How does a small helical binder grip a surface where exposed aromatic and aliphatic side chains lie among charges of both signs? Covering greasy patches releases water, but any charge buried along the way needs a partner. The DUF1273 domain-containing protein from an unclassified Alistipes poses this problem. All structures and effects on binding here come from a model's predictions, and none is measured.

Target sequence: MDKQRSVSVSFTGHRSYRDEGRRQLDDVLQMLYKDGYRRFLTGMAWGFDLAAARAVIDLQQSHDDVQLVAVEPFAGFRDLFEDDLAAEYDEVLAACSERVTVCDTHTVMSYRLRNDYLVDHAAVVVAWYDGGREGGTAYTVKRARRSGVPVINLRPSEQLSLPGL

Starting binder, an 81-residue minibinder: MSLKVSEEEIKQAIRDTLEKNNLEGENLDESVDKYYKKIAKKLDDLDEKFASYSPKKFLKPLTFFIEEFIAGVVYDEDFDE

A model of the two together, with the target as the first chain:
Amino acid sequence: MDKQRSVSVSFTGHRSYRDEGRRQLDDVLQMLYKDGYRRFLTGMAWGFDLAAARAVIDLQQSHDDVQLVAVEPFAGFRDLFEDDLAAEYDEVLAACSERVTVCDTHTVMSYRLRNDYLVDHAAVVVAWYDGGREGGTAYTVKRARRSGVPVINLRPSEQLSLPGL
Amino acid sequence: MSLKVSEEEIKQAIRDTLEKNNLEGENLDESVDKYYKKIAKKLDDLDEKFASYSPKKFLKPLTFFIEEFIAGVVYDEDFDE
């Protein structure tokens, strides 16, 4: 694993994320920084990707060696964002030291290739993932696990804590 | 279920995505129904996220959610390489 990848963290998570796990995310970012991680990659989608990027921007306020990297699926991805989503996108992008665009064209494959990039260029994936078998987040988590890239899932799982146990 | 868009509108967005990407399969209507059943399970959370959006404004983020969801399903089996 190259040295840049070895200090890199990628995010993956649901488009429906509404900052439910912000405290857990802040705690994990502090832990990762303490462990030597410095480069944070976001897929720039609304939901968890941009929310996690905003948490990294807050981390940057205390740590000037923290880098934020935008990983976009296709040229013109920003044009899909309007109003409040566009404002969030532009705020995050302005804080990024690097902007990677994995495809020239808007296709279904471009989303897959962006997710591949996130896994292949990180040593750790931080996720907000419900455990569902299908979808973009599920794909990215499966790729990470298969590649031996640790996944830290911040979302409380529907676990074995059943009523009467 | 979405309070902002009809089943027909969601299925049309799925159909458009499948056709644009040559992902119709052997029976387009069956493919659309398959993806609709899966996407419908996610709609309550999306409605909550975009609660302040009008139905028309909601269609754009919904369409791109559909695209990324389909990408995750179609290419899942590439892990067998």

Each variant is made from, and compared with, the best design so far, the incumbent. Substitutions are always in the binder, and the residues they contact are the target's.

Would the binder bind better or worse after K20->S, L23->I and D45->H? K20 grazes H106, L23 rests on V108, and D45 brushes S16.

Prediction: worse. I23 keeps V108 and H45 meets S16, while S20 has no partner. The cost may lie nearby, where binder K42 loses its salt bridge to D130 and binder K49 its hydrogen bond to the Y17 backbone.

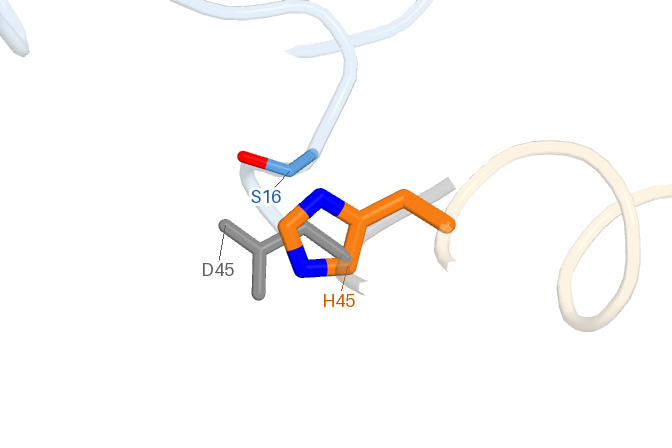
D45->H beside target S16, with the old side chain gray, the new one orange and target residues blue. Dashes in these pictures mark polar contacts in a single prediction; the text counts only contacts that most of the models share.

Would K20->H, N21->Y and Y53->R make the binder hold on more firmly? K20 grazes H106, N21 hydrogen-bonds to the V108 backbone, and Y53 to D84.

Prediction: no, far less firmly. The model cannot place the binder reliably. Disrupting hydrogen bonds at separate ends of the site is a plausible cause.

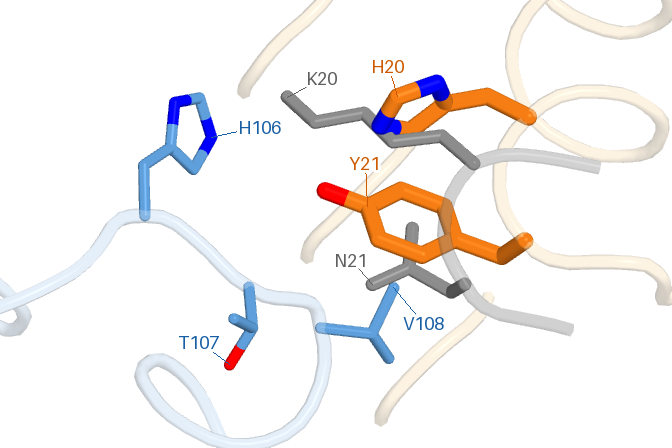
N21->Y and K20->H near target H106, T107 and V108.

Is binding lower or higher after P61->Q, F64->L and E68->D, all in helix 3? P61 touches W46; F64 touches W46, L80 and H106; E68 pairs with R15 and R114.

Prediction: higher, and this variant becomes the incumbent. Q61 hydrogen-bonds to W46 and the L80 backbone, which proline's side chain cannot do. L64 settles against L80 and F81, and D68 keeps both salt bridges. Added polar bonding and a snugger fit may each contribute.

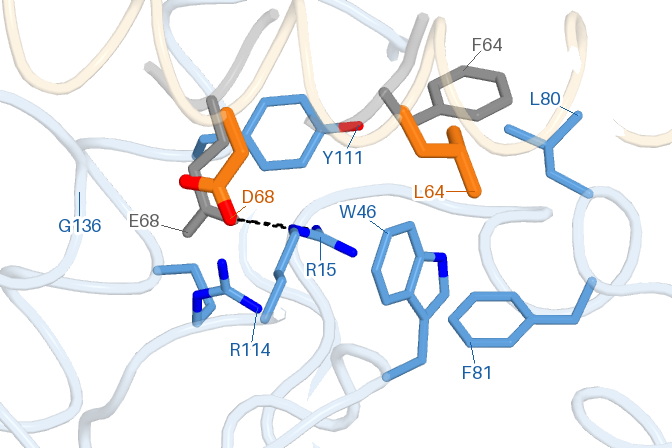
E68->D and F64->L among target R15, W46, L80, F81 and R114.

Gain, loss or neutral: L64->F, D78->N and F79->T? L64 contacts L80 and F81. In the binder's tail, D78 pairs with R112, and F79 lies against Y139, K142, R143 and R146.

Prediction: a large loss. F64 trades F81 for H106, both tail positions disengage, and binder Y53 loses its hydrogen bonds. The damage may be cumulative.

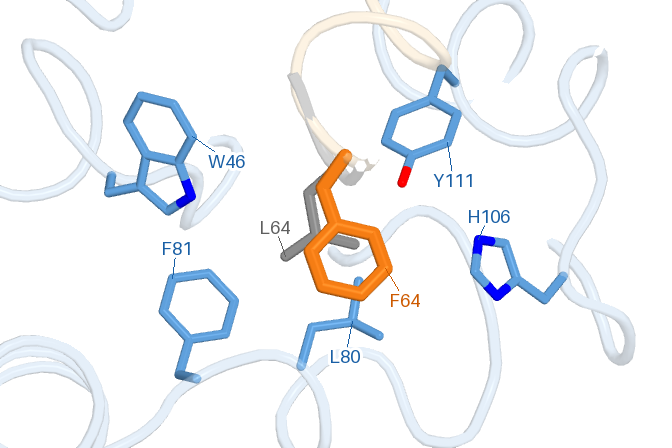
L64->F near target W46, L80, F81 and H106.

Good or bad for binding: K60->W, F69->L and F79->N? K60 touches L80 and pairs with E82, F69 covers E134 and G135, and F79 sits by Y139.

Prediction: very bad, with no trustworthy pose. Tryptophan cannot replace lysine's charge, and both phenyl rings are gone, but their effects cannot be separated.

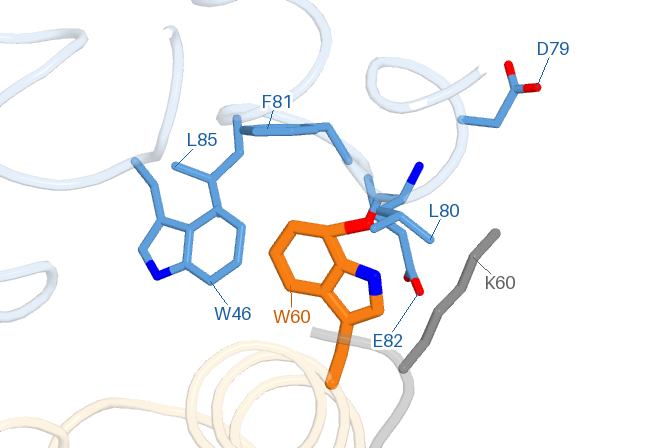
K60->W near target D79, L80 and E82.

What's the likely effect of K42->Y and F79->Y? K42 only skims D130, while F79 lies against Y139 and its basic neighbours.

Prediction: likely no real change, so the incumbent stays. Y42 hydrogen-bonds to D130, and Y79 lets go of the target. Either the effects cancel or F79 contributes less than its contacts suggest.

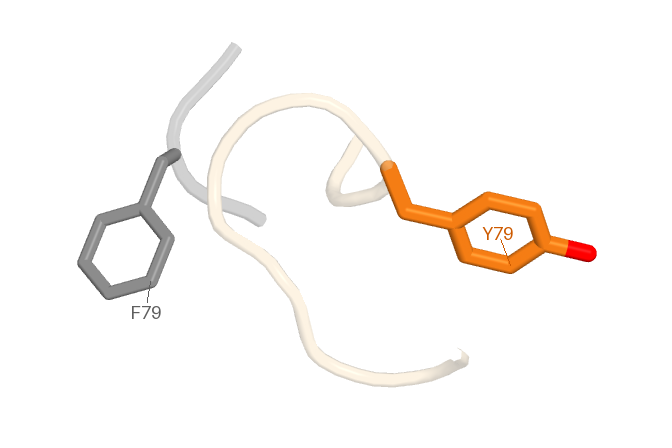
F79->Y, with the old binder laid onto the new pose and no target residue close enough to draw.

Better or worse after E67->P and I70->T? E67 hydrogen-bonds to H106 and Y111, and I70 brushes V108.

Prediction: far worse, with no dependable placement. Proline removes the carboxylate that accepts those bonds and probably distorts helix 3, though T70 may share the blame.

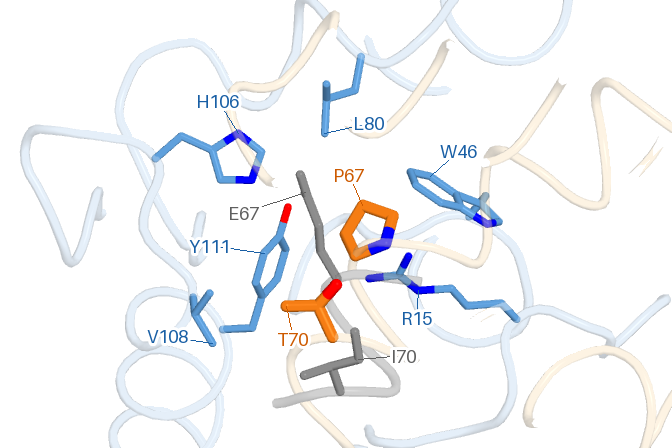
E67->P and I70->T near target H106, V108 and Y111.

Would Q61->Y and D78->W tighten the hold? Q61 hydrogen-bonds to W46 and the L80 backbone, and D78 pairs with R112.

Prediction: no, it is about as firm, and neither is kept. Y61 still contacts W46 and L85 and bonds to the E82 backbone instead, perhaps a fair exchange. W78 finds no partner, suggesting that the R112 bridge is dispensable.

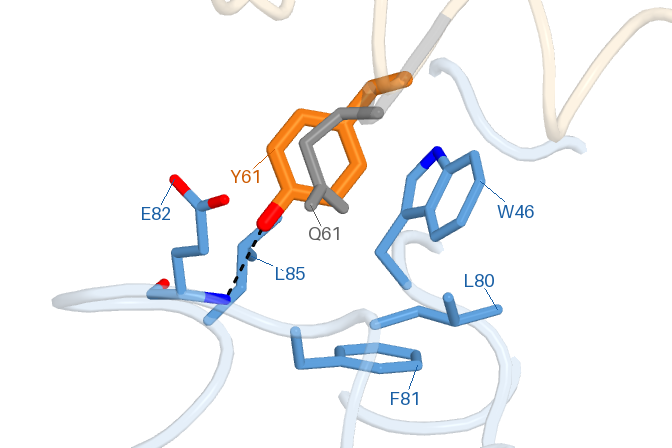
Q61->Y among target W46, L80, E82 and L85.

Is binding lower or higher after D68->E and F79->H? D68 bridges R15 and R114, and F79 rests by Y139.

Prediction: essentially the same, and the incumbent stands. E68 keeps both bridges, so charge seems to matter more than length here. H79 disengages, another hint that this tail contact is optional.

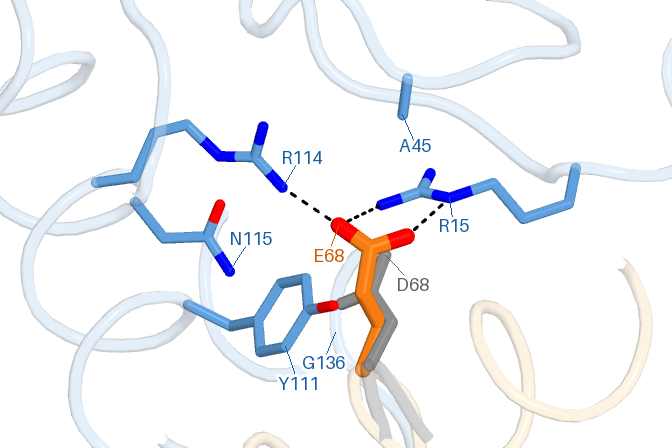
D68->E beside target R15, Y111 and R114.

Gain, loss or neutral: K60->R and L64->Y? K60 touches L80 and pairs with E82, and L64 contacts L80 and F81.

Prediction: a loss. R60 keeps the salt bridge but leaves L80. Y64 meets W46, L80 and H106 and misses F81, as phenylalanine does, so a ring may fit this spot less well than leucine.

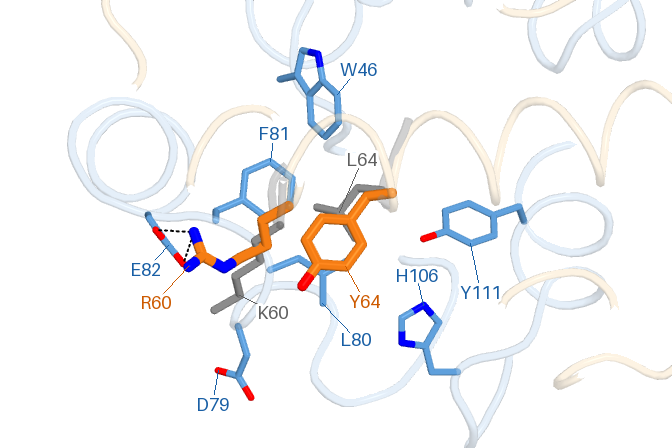
L64->Y and K60->R near target W46, L80, E82 and H106.

Good or bad: F50->L and E77->P? F50, in helix 2, touches W46 and L85, while E77 in the tail has no lasting partner.

Prediction: good, and this is the new incumbent. L50 keeps W46, P77 leans on R146, and binder Y53 gains a hydrogen bond to the L85 backbone. The smaller leucine may let that loop settle closer, and proline may steady the tail.

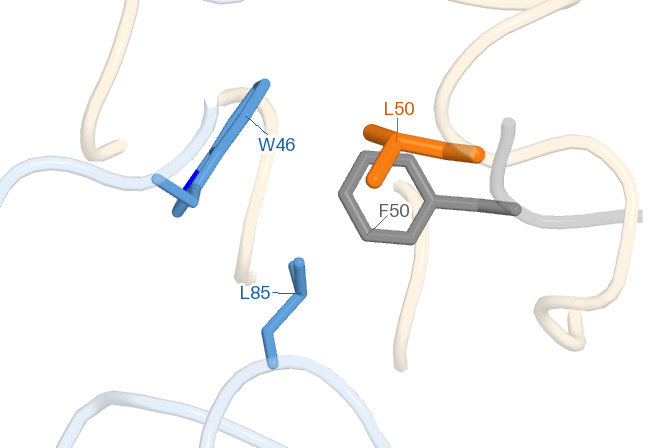
F50->L beside target W46 and L85.

What's the likely effect of D68->Y and F69->H? D68 bridges R15 and R114, and F69 covers E134 and G135.

Prediction: likely a large loss, leaving the pose uncertain. A bulky neutral ring would deprive both arginines of their countercharge, although H69 could also contribute.

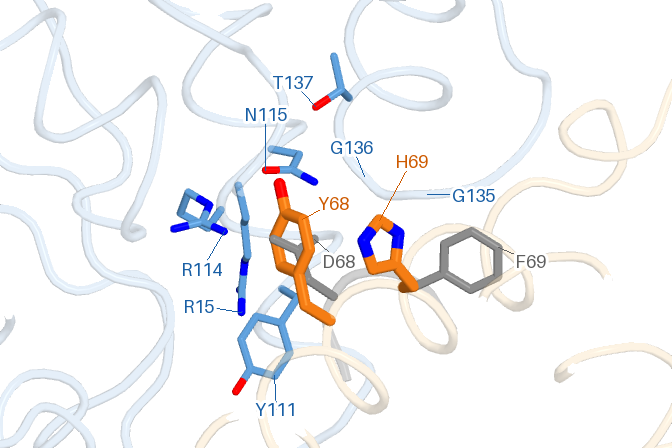
D68->Y and F69->H near target R15, R114 and G135.

Better or worse after K20->M, K60->Y and D68->K? K20 grazes H106, K60 pairs with E82, and D68 with R15 and R114.

Prediction: far worse, and no convincing complex emerges. Position 60 loses its charge, and K68 would face two arginines, probably repelling them.

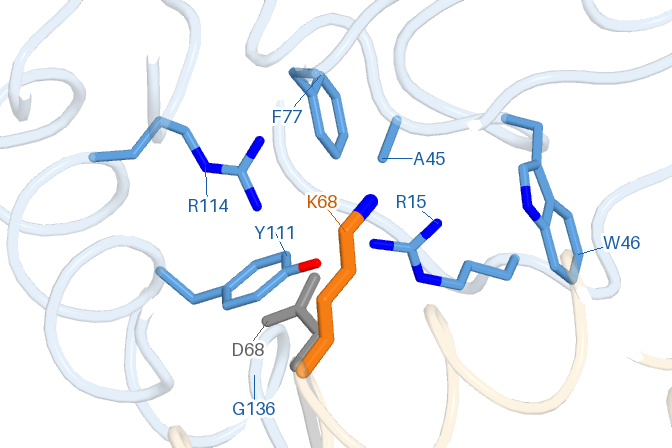
D68->K near target R15 and R114, with the variant laid onto the earlier design's pose.

Would K38->H and Q61->I give a firmer hold? K38 forms a salt bridge with E134, and Q61 hydrogen-bonds to W46 and the L80 backbone.

Prediction: no, a weaker one. H38 touches E134 without the bridge. I61 nestles among W46, F81, E82 and L85, but its side chain cannot hydrogen-bond. Nonpolar contact apparently fails to repay the lost polar bonds.

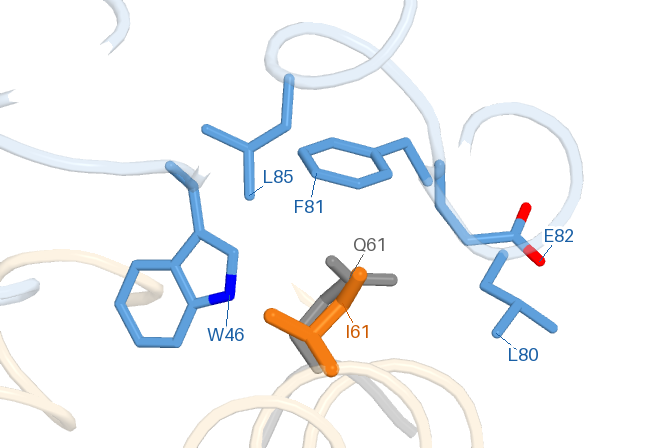
Q61->I among target W46, F81, E82 and L85.

Is binding lower or higher after S52->G, D68->E and P77->E? S52 has no regular partner, D68 bridges the arginines, and P77 leans on R146.

Prediction: neither, so nothing is carried forward. G52 and E77 stay free, while E68 keeps its bridges and adds a hydrogen bond to N115. Giving up proline with no net cost hints that L50 drives the earlier gain, though E68 could be compensating.

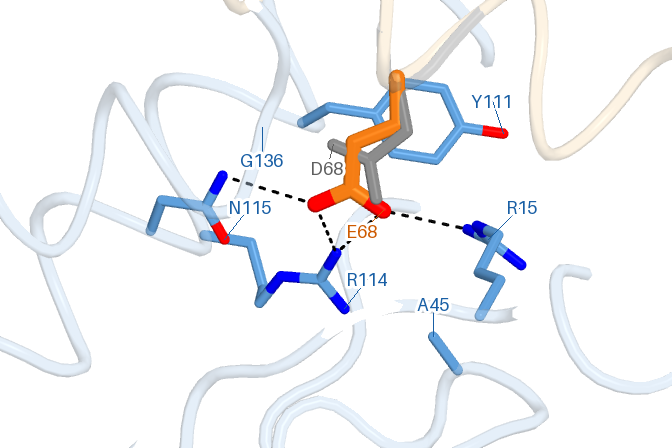
D68->E beside target R15, R114 and N115.

Gain, loss or neutral: K49->M, F69->A and V73->I? K49 contacts S16, R18 and W46 and hydrogen-bonds to the Y17 backbone. F69 covers E134 and G135, which V73 skims.

Prediction: a loss. M49 keeps R18 and W46 but not the bond, and A69 hardly reaches the target. I73 meets E134, yet binder K38 loses its bridge there. Any of these losses could matter.

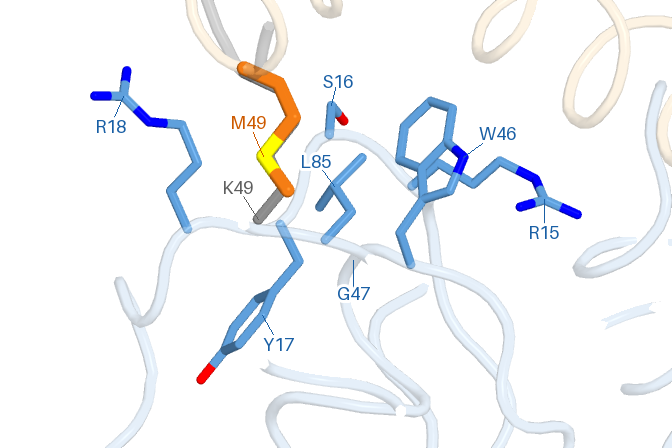
K49->M near target S16, Y17, R18 and W46.

Good or bad: F58->L, D68->E and D80->N? Binder F58 and D80 make no sustained target contact, and D68 bridges R15 and R114.

Prediction: neither, and the incumbent remains. L58 and N80 stay off the interface, and E68 again preserves the bridges and reaches N115, consistent with either acid serving.

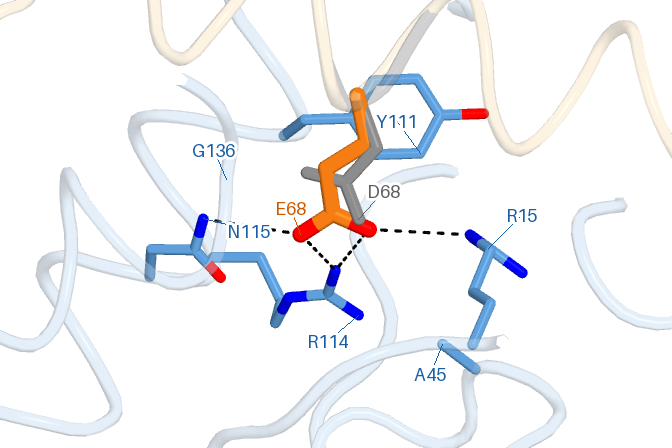
D68->E near target R15, Y111, R114 and N115.

What's the likely effect of I10->L, K42->R and D68->E? I10 lies off the interface in helix 1, K42 pairs with D130, and D68 with both arginines.

Prediction: likely a large loss. R42 and E68 keep those bridges, and L10 stays clear of the target. However, binder L46 leaves R15 and S16, and binder K49 loses its Y17 bond. Since E68 is tolerated elsewhere, L10 or R42 may shift helix 2, but the contacts do not explain so large a drop.

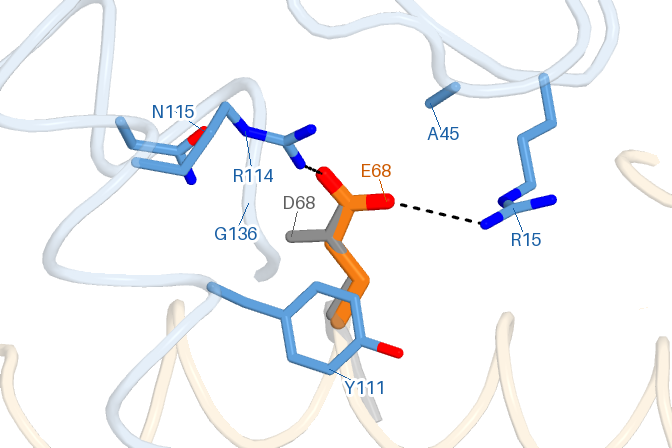
D68->E among target R15, Y111 and R114.

The best design overall carries P61->Q, F64->L, E68->D, F50->L and E77->P. It is predicted to bind far better than the starting binder, with a confidently modelled interface.

Final binder: MSLKVSEEEIKQAIRDTLEKNNLEGENLDESVDKYYKKIAKKLDDLDEKLASYSPKKFLKQLTLFIEDFIAGVVYDPDFDE

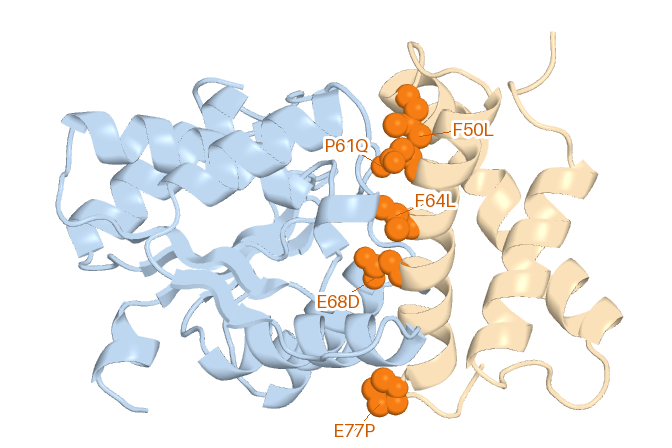
The final complex, target pale blue and binder pale orange, with side chains that differ from the start as orange spheres.

What does this target want? With the caution that every variant combines substitutions, the predictions favor a helix 3 that matches charges and supplies hydrogen bonds. That means aspartate or glutamate at 68 for target R15 and R114, E67 for H106 and Y111, K60 for E82, and a hydrogen-bonding side chain such as glutamine at 61 beside W46. They favor leucines at 50 and 64 against the target's W46, L80 and F81 patch, and F69 over G135.

Around that core, the predictions favor keeping binder N21 and Y53 for their hydrogen bonds, K38 for target E134, and K49 for the Y17 backbone. Tail positions 77 to 80 appear more forgiving, at least when changed singly. The choices to avoid are a neutral ring or positive charge at 68, proline at 67, aromatics at 60 or 64, and nonpolar replacements that give up the hydrogen bonds at 49 and 61.